# Mutating a nanobody against a Ciceribacter GFA family protein

The target is a GFA family protein from Ciceribacter: MPSNDELPQERRLRGGCMCEAVTYEVADNFLYAINCHCSKCRRTTGSAFKPIAGVAVEDFEVTAGTDNLFRHGDPDGIHDMHCRTCGSLVYSWIAERGTVKVHVPMGTLMDAPSIRPAMHIFVGSKAPWFEITDDLPQYVSFPP

The starting nanobody, numbered sequentially like the target: EVQLVESGGGLVQAGGSLRLSCVASGITLSRYEMAWYRQPPGNERDWVATITRGSTSYADSVKGRFTVSRDNAKNTLYLQMNSLEPEDTATYYCWDWANAIWGQGTLVTVSS

A model of the two together, with the target as the first chain:
Amino acid sequence: MPSNDELPQERRLRGGCMCEAVTYEVADNFLYAINCHCSKCRRTTGSAFKPIAGVAVEDFEVTAGTDNLFRHGDPDGIHDMHCRTCGSLVYSWIAERGTVKVHVPMGTLMDAPSIRPAMHIFVGSKAPWFEITDDLPQYVSFPP
Amino acid sequence: EVQLVESGGGLVQAGGSLRLSCVASGITLSRYEMAWYRQPPGNERDWVATITRGSTSYADSVKGRFTVSRDNAKNTLYLQMNSLEPEDTATYYCWDWANAIWGQGTLVTVSS
């Protein structure tokens, strides 16, 4: 397929951890956005759910503080990257089915993304003290 | 409003080929993760193939026989199905992860 001469220049969004020791940039060209209610997402964020924006690896770059990242999980598979200083979950590395993607916790974005969450997943593990009040589709686990 | 419309299904003999189309409106489908699913008669929907900007992936049962692709100029997702087998008989759906939208489906029947 002939490529476009250049893709339109996407906005570059800034993000980072609470203390800003770790910062990143990401193209405003997300593959999807999802609210994940699984117990791991709740516990790693300390929140009722994790709002995730998925992005291609080439669209995501840590811009400062690489040496301040702490990895939790499978280094060759799925893992979370936290700031060692403040504990913020900065991004997740999703290597599965022969592909790699980055999941950005949307709360770490400093600039507003153009995409919004389109669904709730793993609502079978939803916090019992939280009520979903939007009209988005809800899935007990993953969409079929 | 976002819509996905599948077409290209039909009756085909085992060993034959079909190409399914999924035309998107209201989105630029080249930006998003898209997938094909299928629902065999009397069964749940099964994942078939996924396409992202950088890669494709396939269920083991279709690997080497099916190819997912897209044509950005036509805003269309394709599923090329070769070496069809009777167990490929199903209604095929395209899925848009960004908007949580299914198409209406297109029926593929593979006769022995």
């Amino acid at each position: 397929m002939p490529s476009n001469d250049e893709l339109p220049q996407e906005r570059r969004l800034r993000g980072g951890c609470m203390c800003e020791a770790v910062t990143y940039e990401v193209a405003d060209n997300f593959l999807y956005a999802i609210n994940c209610h699984c117990s791991k997402c709740r516990r790693t964020t300390g929140s009722a759910f994790k709002p995730i924006a998925g992005v291609a690896v080439e669209d995501f770059e840590v811009t400062a503080g690489t040496d301040n990242l702490f990895r939790h999980g499978d280094p060759d598979g799925i893992h979370d990257m936290h700031c060692r200083t403040c504990g913020s979950l900065v991004y997740s590395w999703i290597a599965e089915r022969g592909t790699v993607k980055v999941h950005v916790p949307m709360g770490t974005l400093m600039d507003a993304p153009s995409i919004r969450p389109a669904m709730h997943i793993f609502v079978g593990s939803k916090a019992p003290w939280f009520e979903i009040t939007d009209d988005l589709p809800q899935y007990v686990s993953f969409p079929p | 409003e976002v819509q996905l419309v599948e077409s290209g299904g039909g009756l085909v003999q085992a060993g034959g080929s079909l190409r399914l189309s999924c035309v998107a409106s209201g989105i630029t489908l080249s930006r998003y993760e898209m997938a094909w699913y299928r629902q065999p008669p009397g069964n749940e929907r099964d994942w078939v193939a996924t396409i992202t900007r950088g890669s494709t992936s396939y269920a083991d049962s279709v690997k080497g026989r099916f190819t997912v692709s897209r044509d950005n100029a036509k805003n269309t997702l394709y599923l090329q199905m070769n070496s069809l087998e009777p167990e490929d008989t199903a209604t095929y759906y395209c899925w848009d992860w960004a908007n949580a939208i299914w198409g209406q489906g297109t029926l593929v029947t593979v006769s022995s």

All structures and binding outcomes here are computed predictions, and none has been measured.

## 1. N99V

Asn99, in the binder's CDR3, only grazes target Ala118. N99V is expected to weaken binding. The variant cannot be placed reliably on the target, so there are no new contacts to read. Perhaps the loop needs a polar residue here more than it needs extra hydrophobic surface. The starting sequence remains the working design.

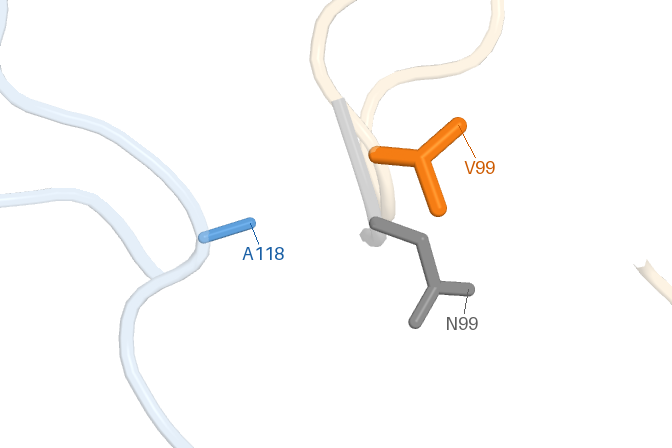
N99V beside target Ala118, with the old side chain in gray, the new one in orange and the target in blue. Throughout, dashed lines are the polar contacts of just the one model drawn; the text counts only contacts that most of the models share.

## 2. N99M

The same asparagine, at the edge of target Ala118, becomes a long, flexible methionine. For N99M, the model expects binding to fall. Again the docking is uncertain. Methionine is unbranched, so valine's branching cannot explain both results, and loss of the amide is a likelier common cause. Asn99 stays.

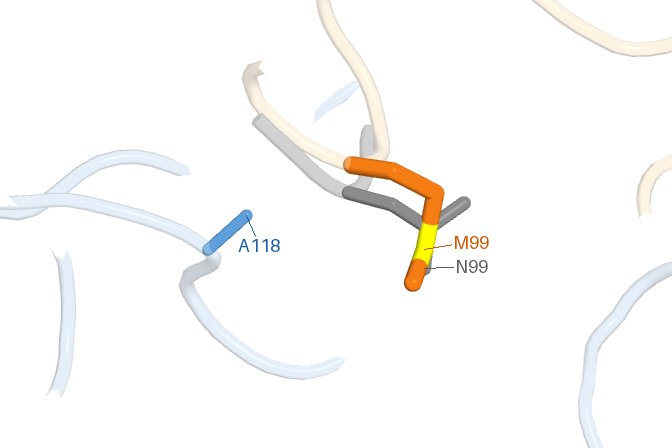
N99M beside target Ala118.

## 3. T56V/N99A

Binder Thr56, in CDR2, brushes target Thr99, while binder Asn99 has its light contact with target Ala118. The predicted outcome of T56V/N99A is a loss of binding. No trustworthy complex emerges. Both mutations remove a polar group, but their effects cannot be separated, and neither is kept.

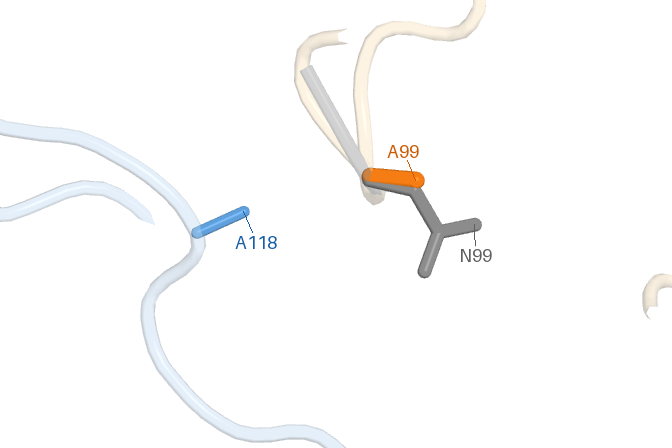
N99A near target Ala118, with the variant laid onto the earlier design's pose.

## 4. S55I

Ser55, also in CDR2, makes only glancing contact with target Thr99. Honestly, the S55I mutant looks like a step backward in the prediction. Its position on the target is unresolved, so I can only suggest that a bulky, β-branched side chain fits this part of the loop poorly. The working design is unchanged.

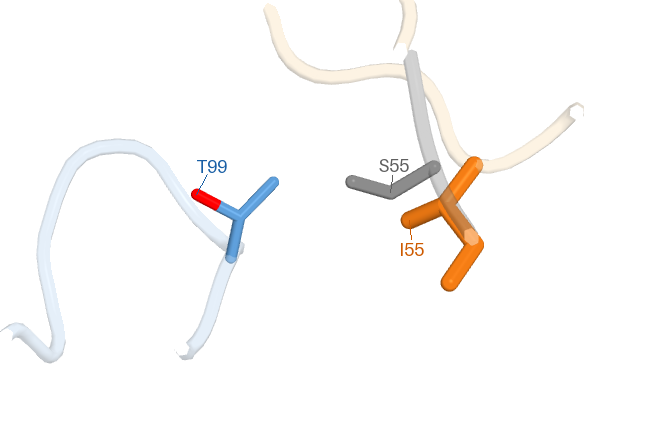
S55I next to target Thr99.

## 5. E33Q/G54S

Glu33, in CDR1, rests against target Tyr32 and forms a salt bridge with target Lys101. Gly54, in CDR2, has no consistent partner. When introduced into this binder, E33Q/G54S is predicted to improve binding greatly.

Gln33 still lies against target Tyr32, holds Lys101 through a hydrogen bond, and adds a backbone-to-backbone hydrogen bond with target Leu31. Ser54 hydrogen-bonds to target Glu58, and binder Thr52 now settles against Leu31. The loops seem to seat more closely, which may more than repay the lost salt bridge. Neither mutation can take the credit alone, and both enter the working design.

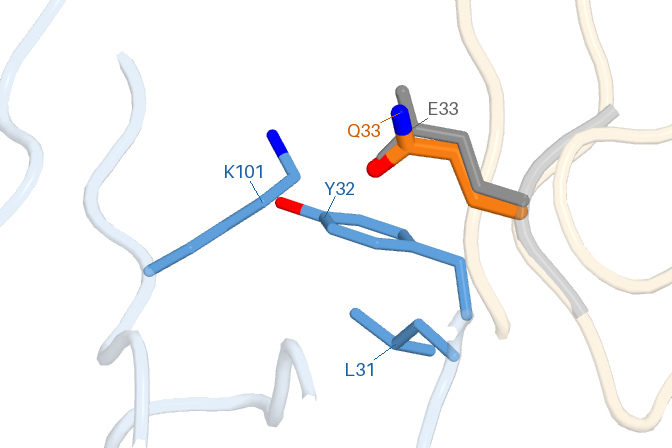
E33Q with target Leu31, Tyr32 and Lys101.

## 6. Y32R

The binder's own Tyr32, in CDR1, skims target Phe30, Leu31 and Ile115. Adding Y32R should make predicted binding much weaker. The model finds no convincing way to dock this variant. All three neighbours are hydrophobic, so a charge is probably unwelcome among them, and the aromatic ring may also support CDR1. The tyrosine is retained.

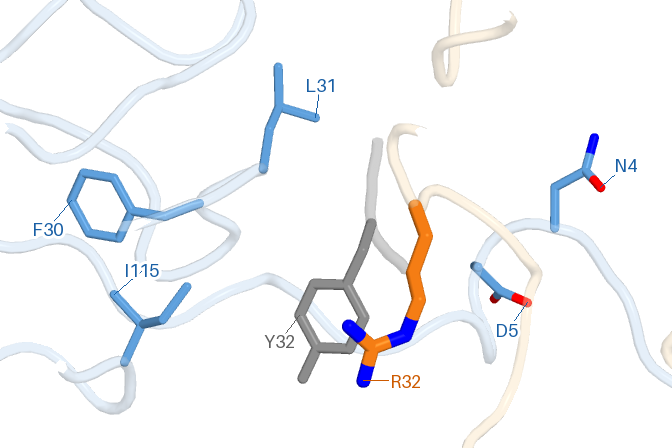
Y32R among target Asn4, Asp5, Phe30, Leu31 and Ile115.

## 7. T52F

In the working design, Thr52 of CDR2 leans on target Leu31. T52F is expected to improve binding. Phe52 keeps that contact and also reaches target Thr99 and Lys101, although binder Ser54 loses its hydrogen bond to target Glu58. The ring plausibly covers the leucine and the nonpolar parts of the threonine and lysine, which could be worth more than one hydrogen bond. T52F is carried forward.

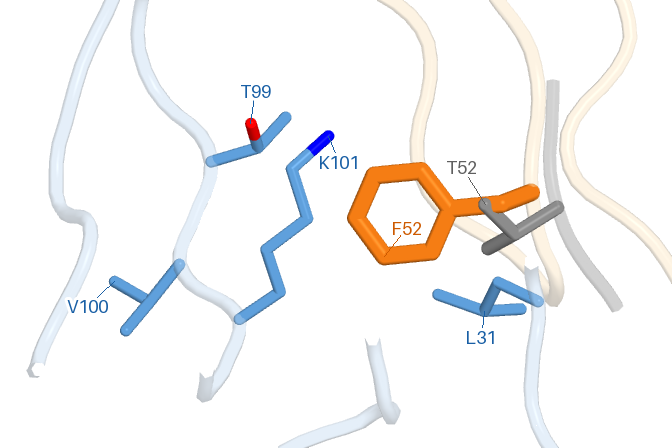
T52F with target Leu31, Thr99, Val100 and Lys101.

## 8. S57Q

Ser57, in CDR2, lies just within reach of target Arg97 and Thr99. For S57Q, the model expects binding to fall. Yet Gln57 lies against Arg97 and hydrogen-bonds to both Thr99 and the backbone of target Glu96, so the contacts do not explain the result. Ordering and desolvating a long polar side chain may cost more than those bonds return. The mutation is dropped.

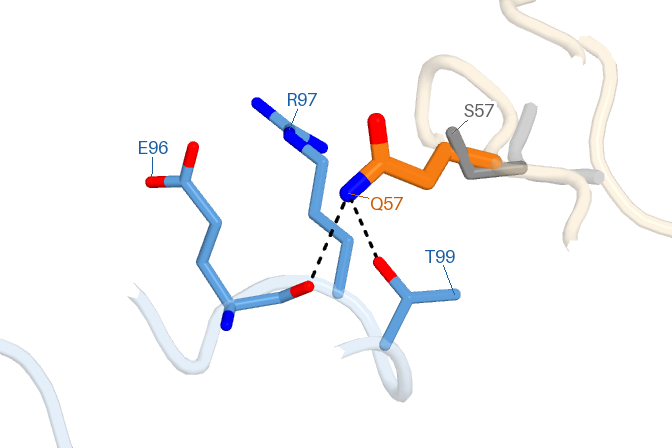
S57Q with target Glu96, Arg97 and Thr99.

## 9. R53N

Arg53, in CDR2, forms a salt bridge with target Asp59, hydrogen-bonds to the backbone of target Asn29 and lies along target Leu31. The computed outcome of R53N is a loss of binding. Asn53 exchanges all of these for a hydrogen bond to target Glu58. A short, neutral amide probably lacks the reach and charge that suit this acidic patch, and the working design keeps Arg53.

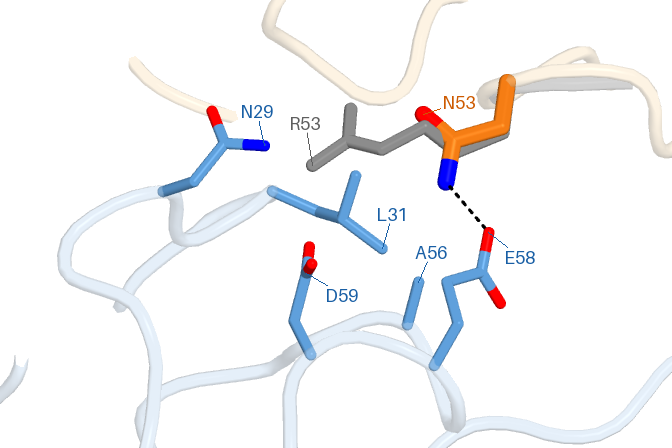
R53N with target Asn29, Leu31, Ala56, Glu58 and Asp59.

## 10. F52Y/S55T

Binder Phe52 covers target Leu31, Thr99 and Lys101, and binder Ser55 now sits against that same threonine. The F52Y/S55T mutant looks like a large step backward in the model. It has no dependable bound arrangement. The additions are only a hydroxyl and a methyl, which suggests little spare room around target Thr99, but either could be responsible. Neither is adopted.

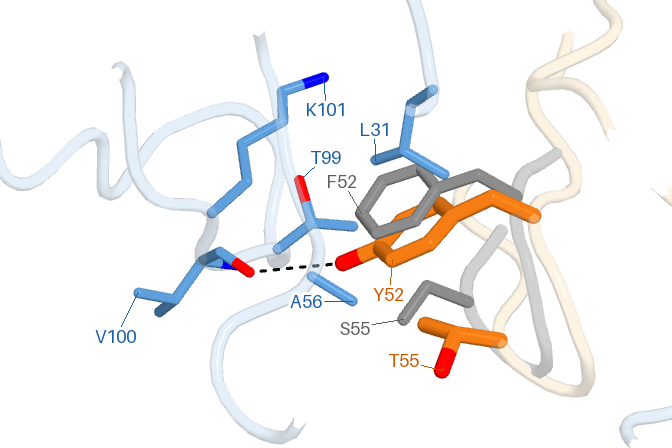
F52Y/S55T with target Leu31, Ala56, Thr99, Val100 and Lys101.

## 11. A100S

Ala100, in CDR3, nestles against target Ala118 and Met119. When introduced into this binder, A100S is predicted to impair binding severely. The complex is no longer well defined. My reading is that a hydroxyl pressed against these nonpolar side chains would give up water without finding a good partner. Ala100 stays.

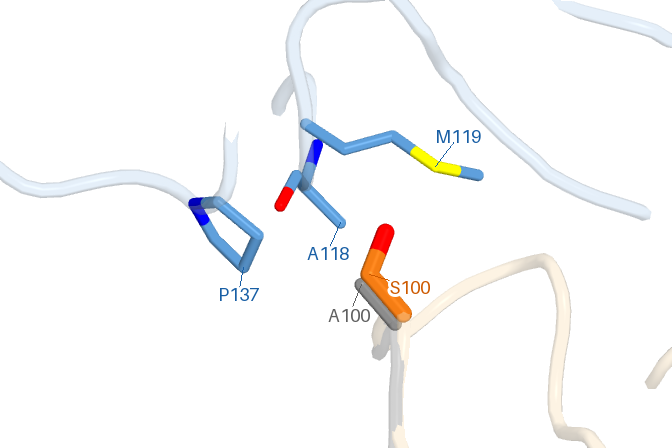
A100S near target Ala118, Met119 and Pro137, with the variant laid onto the earlier design's pose.

## 12. F52I

Here binder Phe52, which spans target Leu31, Thr99 and Lys101, changes on its own. Adding F52I should make binding much weaker, according to the model.

Ile52 still contacts Leu31 and Thr99 but no longer meets Lys101. Binder Gln33 loses its backbone hydrogen bond with Leu31, and binder Ser55 comes away from Thr99. A new hydrogen bond from binder Ser57 to the backbone of target Arg97 does not compensate. Hydrophobicity alone appears insufficient, and the flat ring may help set how the neighbouring residues sit. Phe52 is retained.

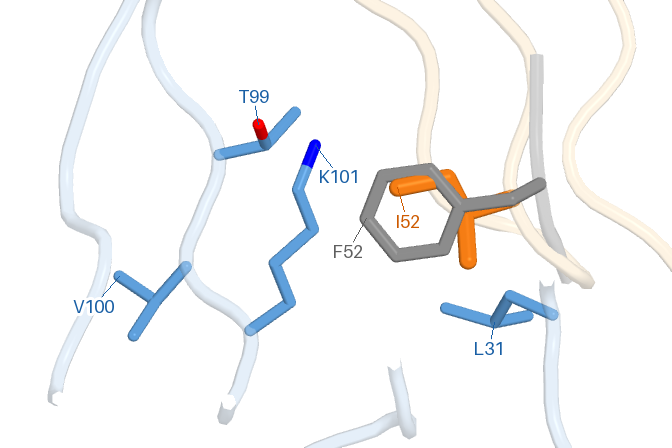
F52I with target Leu31, Thr99, Val100 and Lys101.

## 13. Q33Y/A100I

Binder Gln33 engages the target's Leu31 backbone, Tyr32 and Lys101, while binder Ala100 sits against target Ala118 and Met119. Q33Y/A100I is expected to weaken binding sharply. The variant cannot be positioned with any certainty. Both mutations add bulk where the chains already meet, so crowding at either site could be the cause. The working design takes neither.

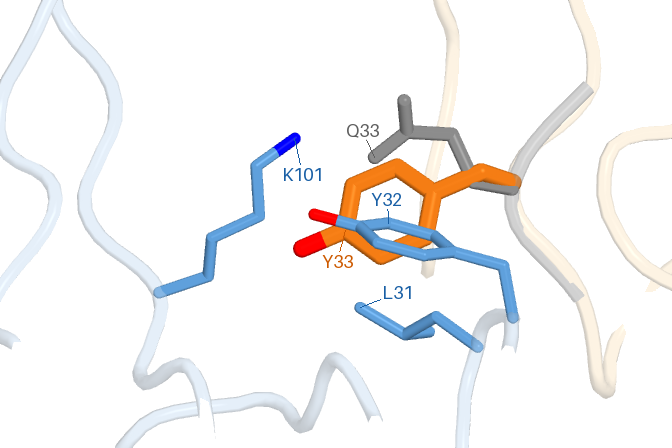
Q33Y with target Leu31, Tyr32 and Lys101, the variant laid onto the earlier design's pose.

## 14. S57G

Binder Ser57, in marginal contact with target Arg97 and Thr99, now loses its side chain. For S57G, the model expects binding to rise. Gly57 touches the same residues just as lightly, so the contacts offer no explanation. Since glutamine fared worse here, less bulk or more backbone freedom may help CDR2 settle beside this target loop. S57G joins the working design.

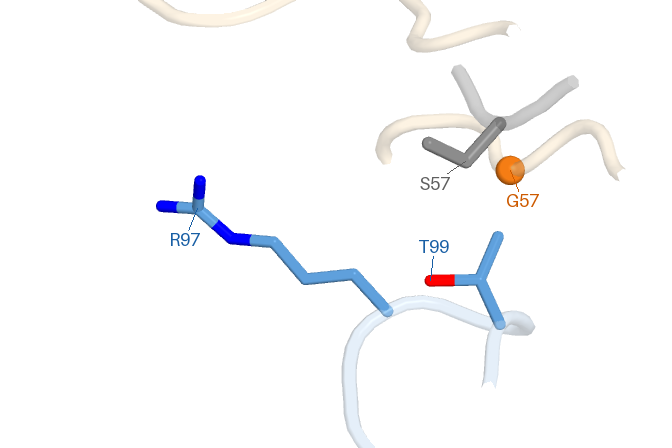
S57G beside target Arg97 and Thr99.

## 15. I27L/A100I

Ile27, in CDR1, grazes target Asp5, and Ala100, in CDR3, still fits against target Ala118 and Met119. The predicted outcome of I27L/A100I is a large loss of binding. There is no reliable complex to inspect. A100I now appears in two poor variants, which makes it the natural suspect, although I27L has not been cleared. Both are discarded.

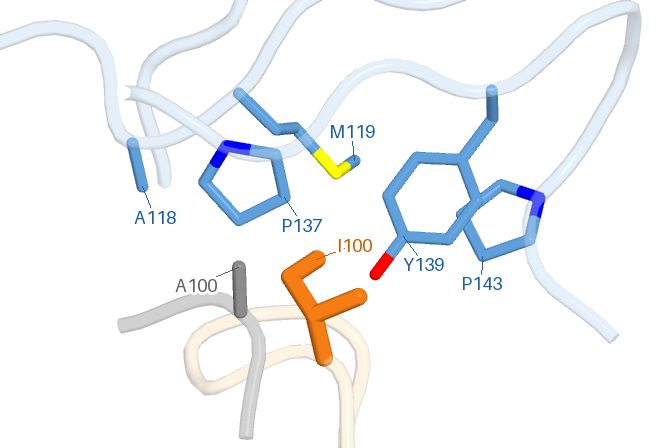
A100I with target Ala118, Met119, Pro137, Tyr139 and Pro143.

## 16. A100L

This variant enlarges binder Ala100 alone, at its contact with target Ala118 and Met119. Honestly, the A100L mutant looks like a major setback for predicted binding. Its docking is again unsettled. Leucine is nonpolar like its neighbours, so size is the likely problem. Taken with the serine result, this suggests a site that needs something both small and nonpolar, and the alanine remains.

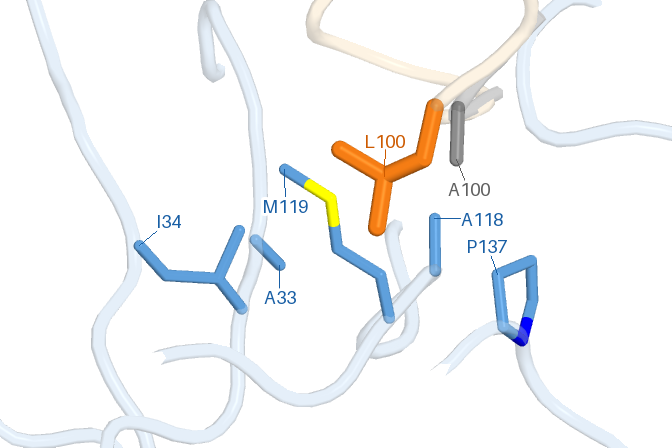
A100L near target Ala33, Ile34, Ala118, Met119 and Pro137, with the variant laid onto the earlier design's pose.

## 17. N99L

Binder Asn99 still only skirts target Ala118. When introduced into the working design, N99L is predicted to impair binding badly. Leu99 makes the same faint contact, while over in CDR1 binder Tyr32 loses its hold on target Leu31. Nothing local accounts for so large an effect. As with the other nonpolar replacements here, I suspect that losing the asparagine alters CDR3 and, through it, the seating of the nanobody. Asn99 is kept.

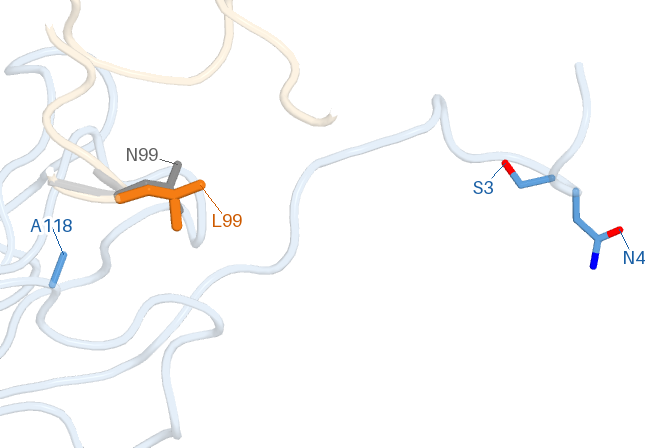
N99L with target Ser3, Asn4 and Ala118.

## The final design and what the target favors

The best design carries E33Q/T52F/G54S/S57G. Its interface is modelled with confidence, and it is predicted to bind far better than the starting nanobody.

Its sequence is: EVQLVESGGGLVQAGGSLRLSCVASGITLSRYQMAWYRQPPGNERDWVATIFRSSTGYADSVKGRFTVSRDNAKNTLYLQMNSLEPEDTATYYCWDWANAIWGQGTLVTVSS

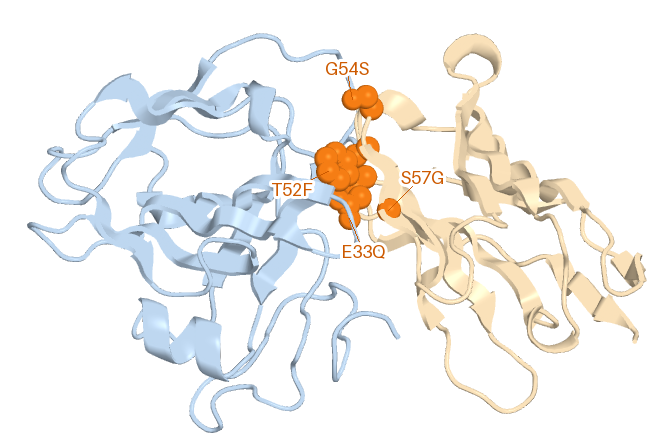
The whole final complex, with the target in pale blue, the binder in pale orange and the side chains that differ from the start as orange spheres.

The predictions favor a binder that fits closely around target Leu31, Thr99 and Lys101. Phenylalanine at binder position 52 spans all three. Glutamine at 33, introduced only together with Ser54, rests on target Tyr32 and hydrogen-bonds to Lys101 and the Leu31 backbone. Position 53 favors a long, positive side chain that reaches target Asp59, and position 32 prefers tyrosine to arginine beside Leu31. Along the target loop bearing Arg97 and Thr99, small residues do best, with serine at 55 and glycine at 57.

A second, largely hydrophobic patch takes binder Trp95 and Trp97 against target Met119 and Pro143, with binder Ala100 against target Ala118 and Met119. The framework contributes too: Trp47 meets target Arg97, Tyr37 and Arg45 meet target Pro144, and Trp102 hydrogen-bonds to target Tyr139. In CDR1, Thr28 hydrogen-bonds to target Asp5. Of these binder residues only Ala100 was varied, so the importance of the others rests on the modelled structure alone.

The predictions argue against added bulk or a hydroxyl at binder position 100, nonpolar replacements for Asn99, isoleucine at 52 or 55, and a long side chain at 57. They also caution against judging a residue by its contacts alone: Gln57 gains hydrogen bonds and fares worse, while Asn99 hardly meets the target and is favored over every replacement tried.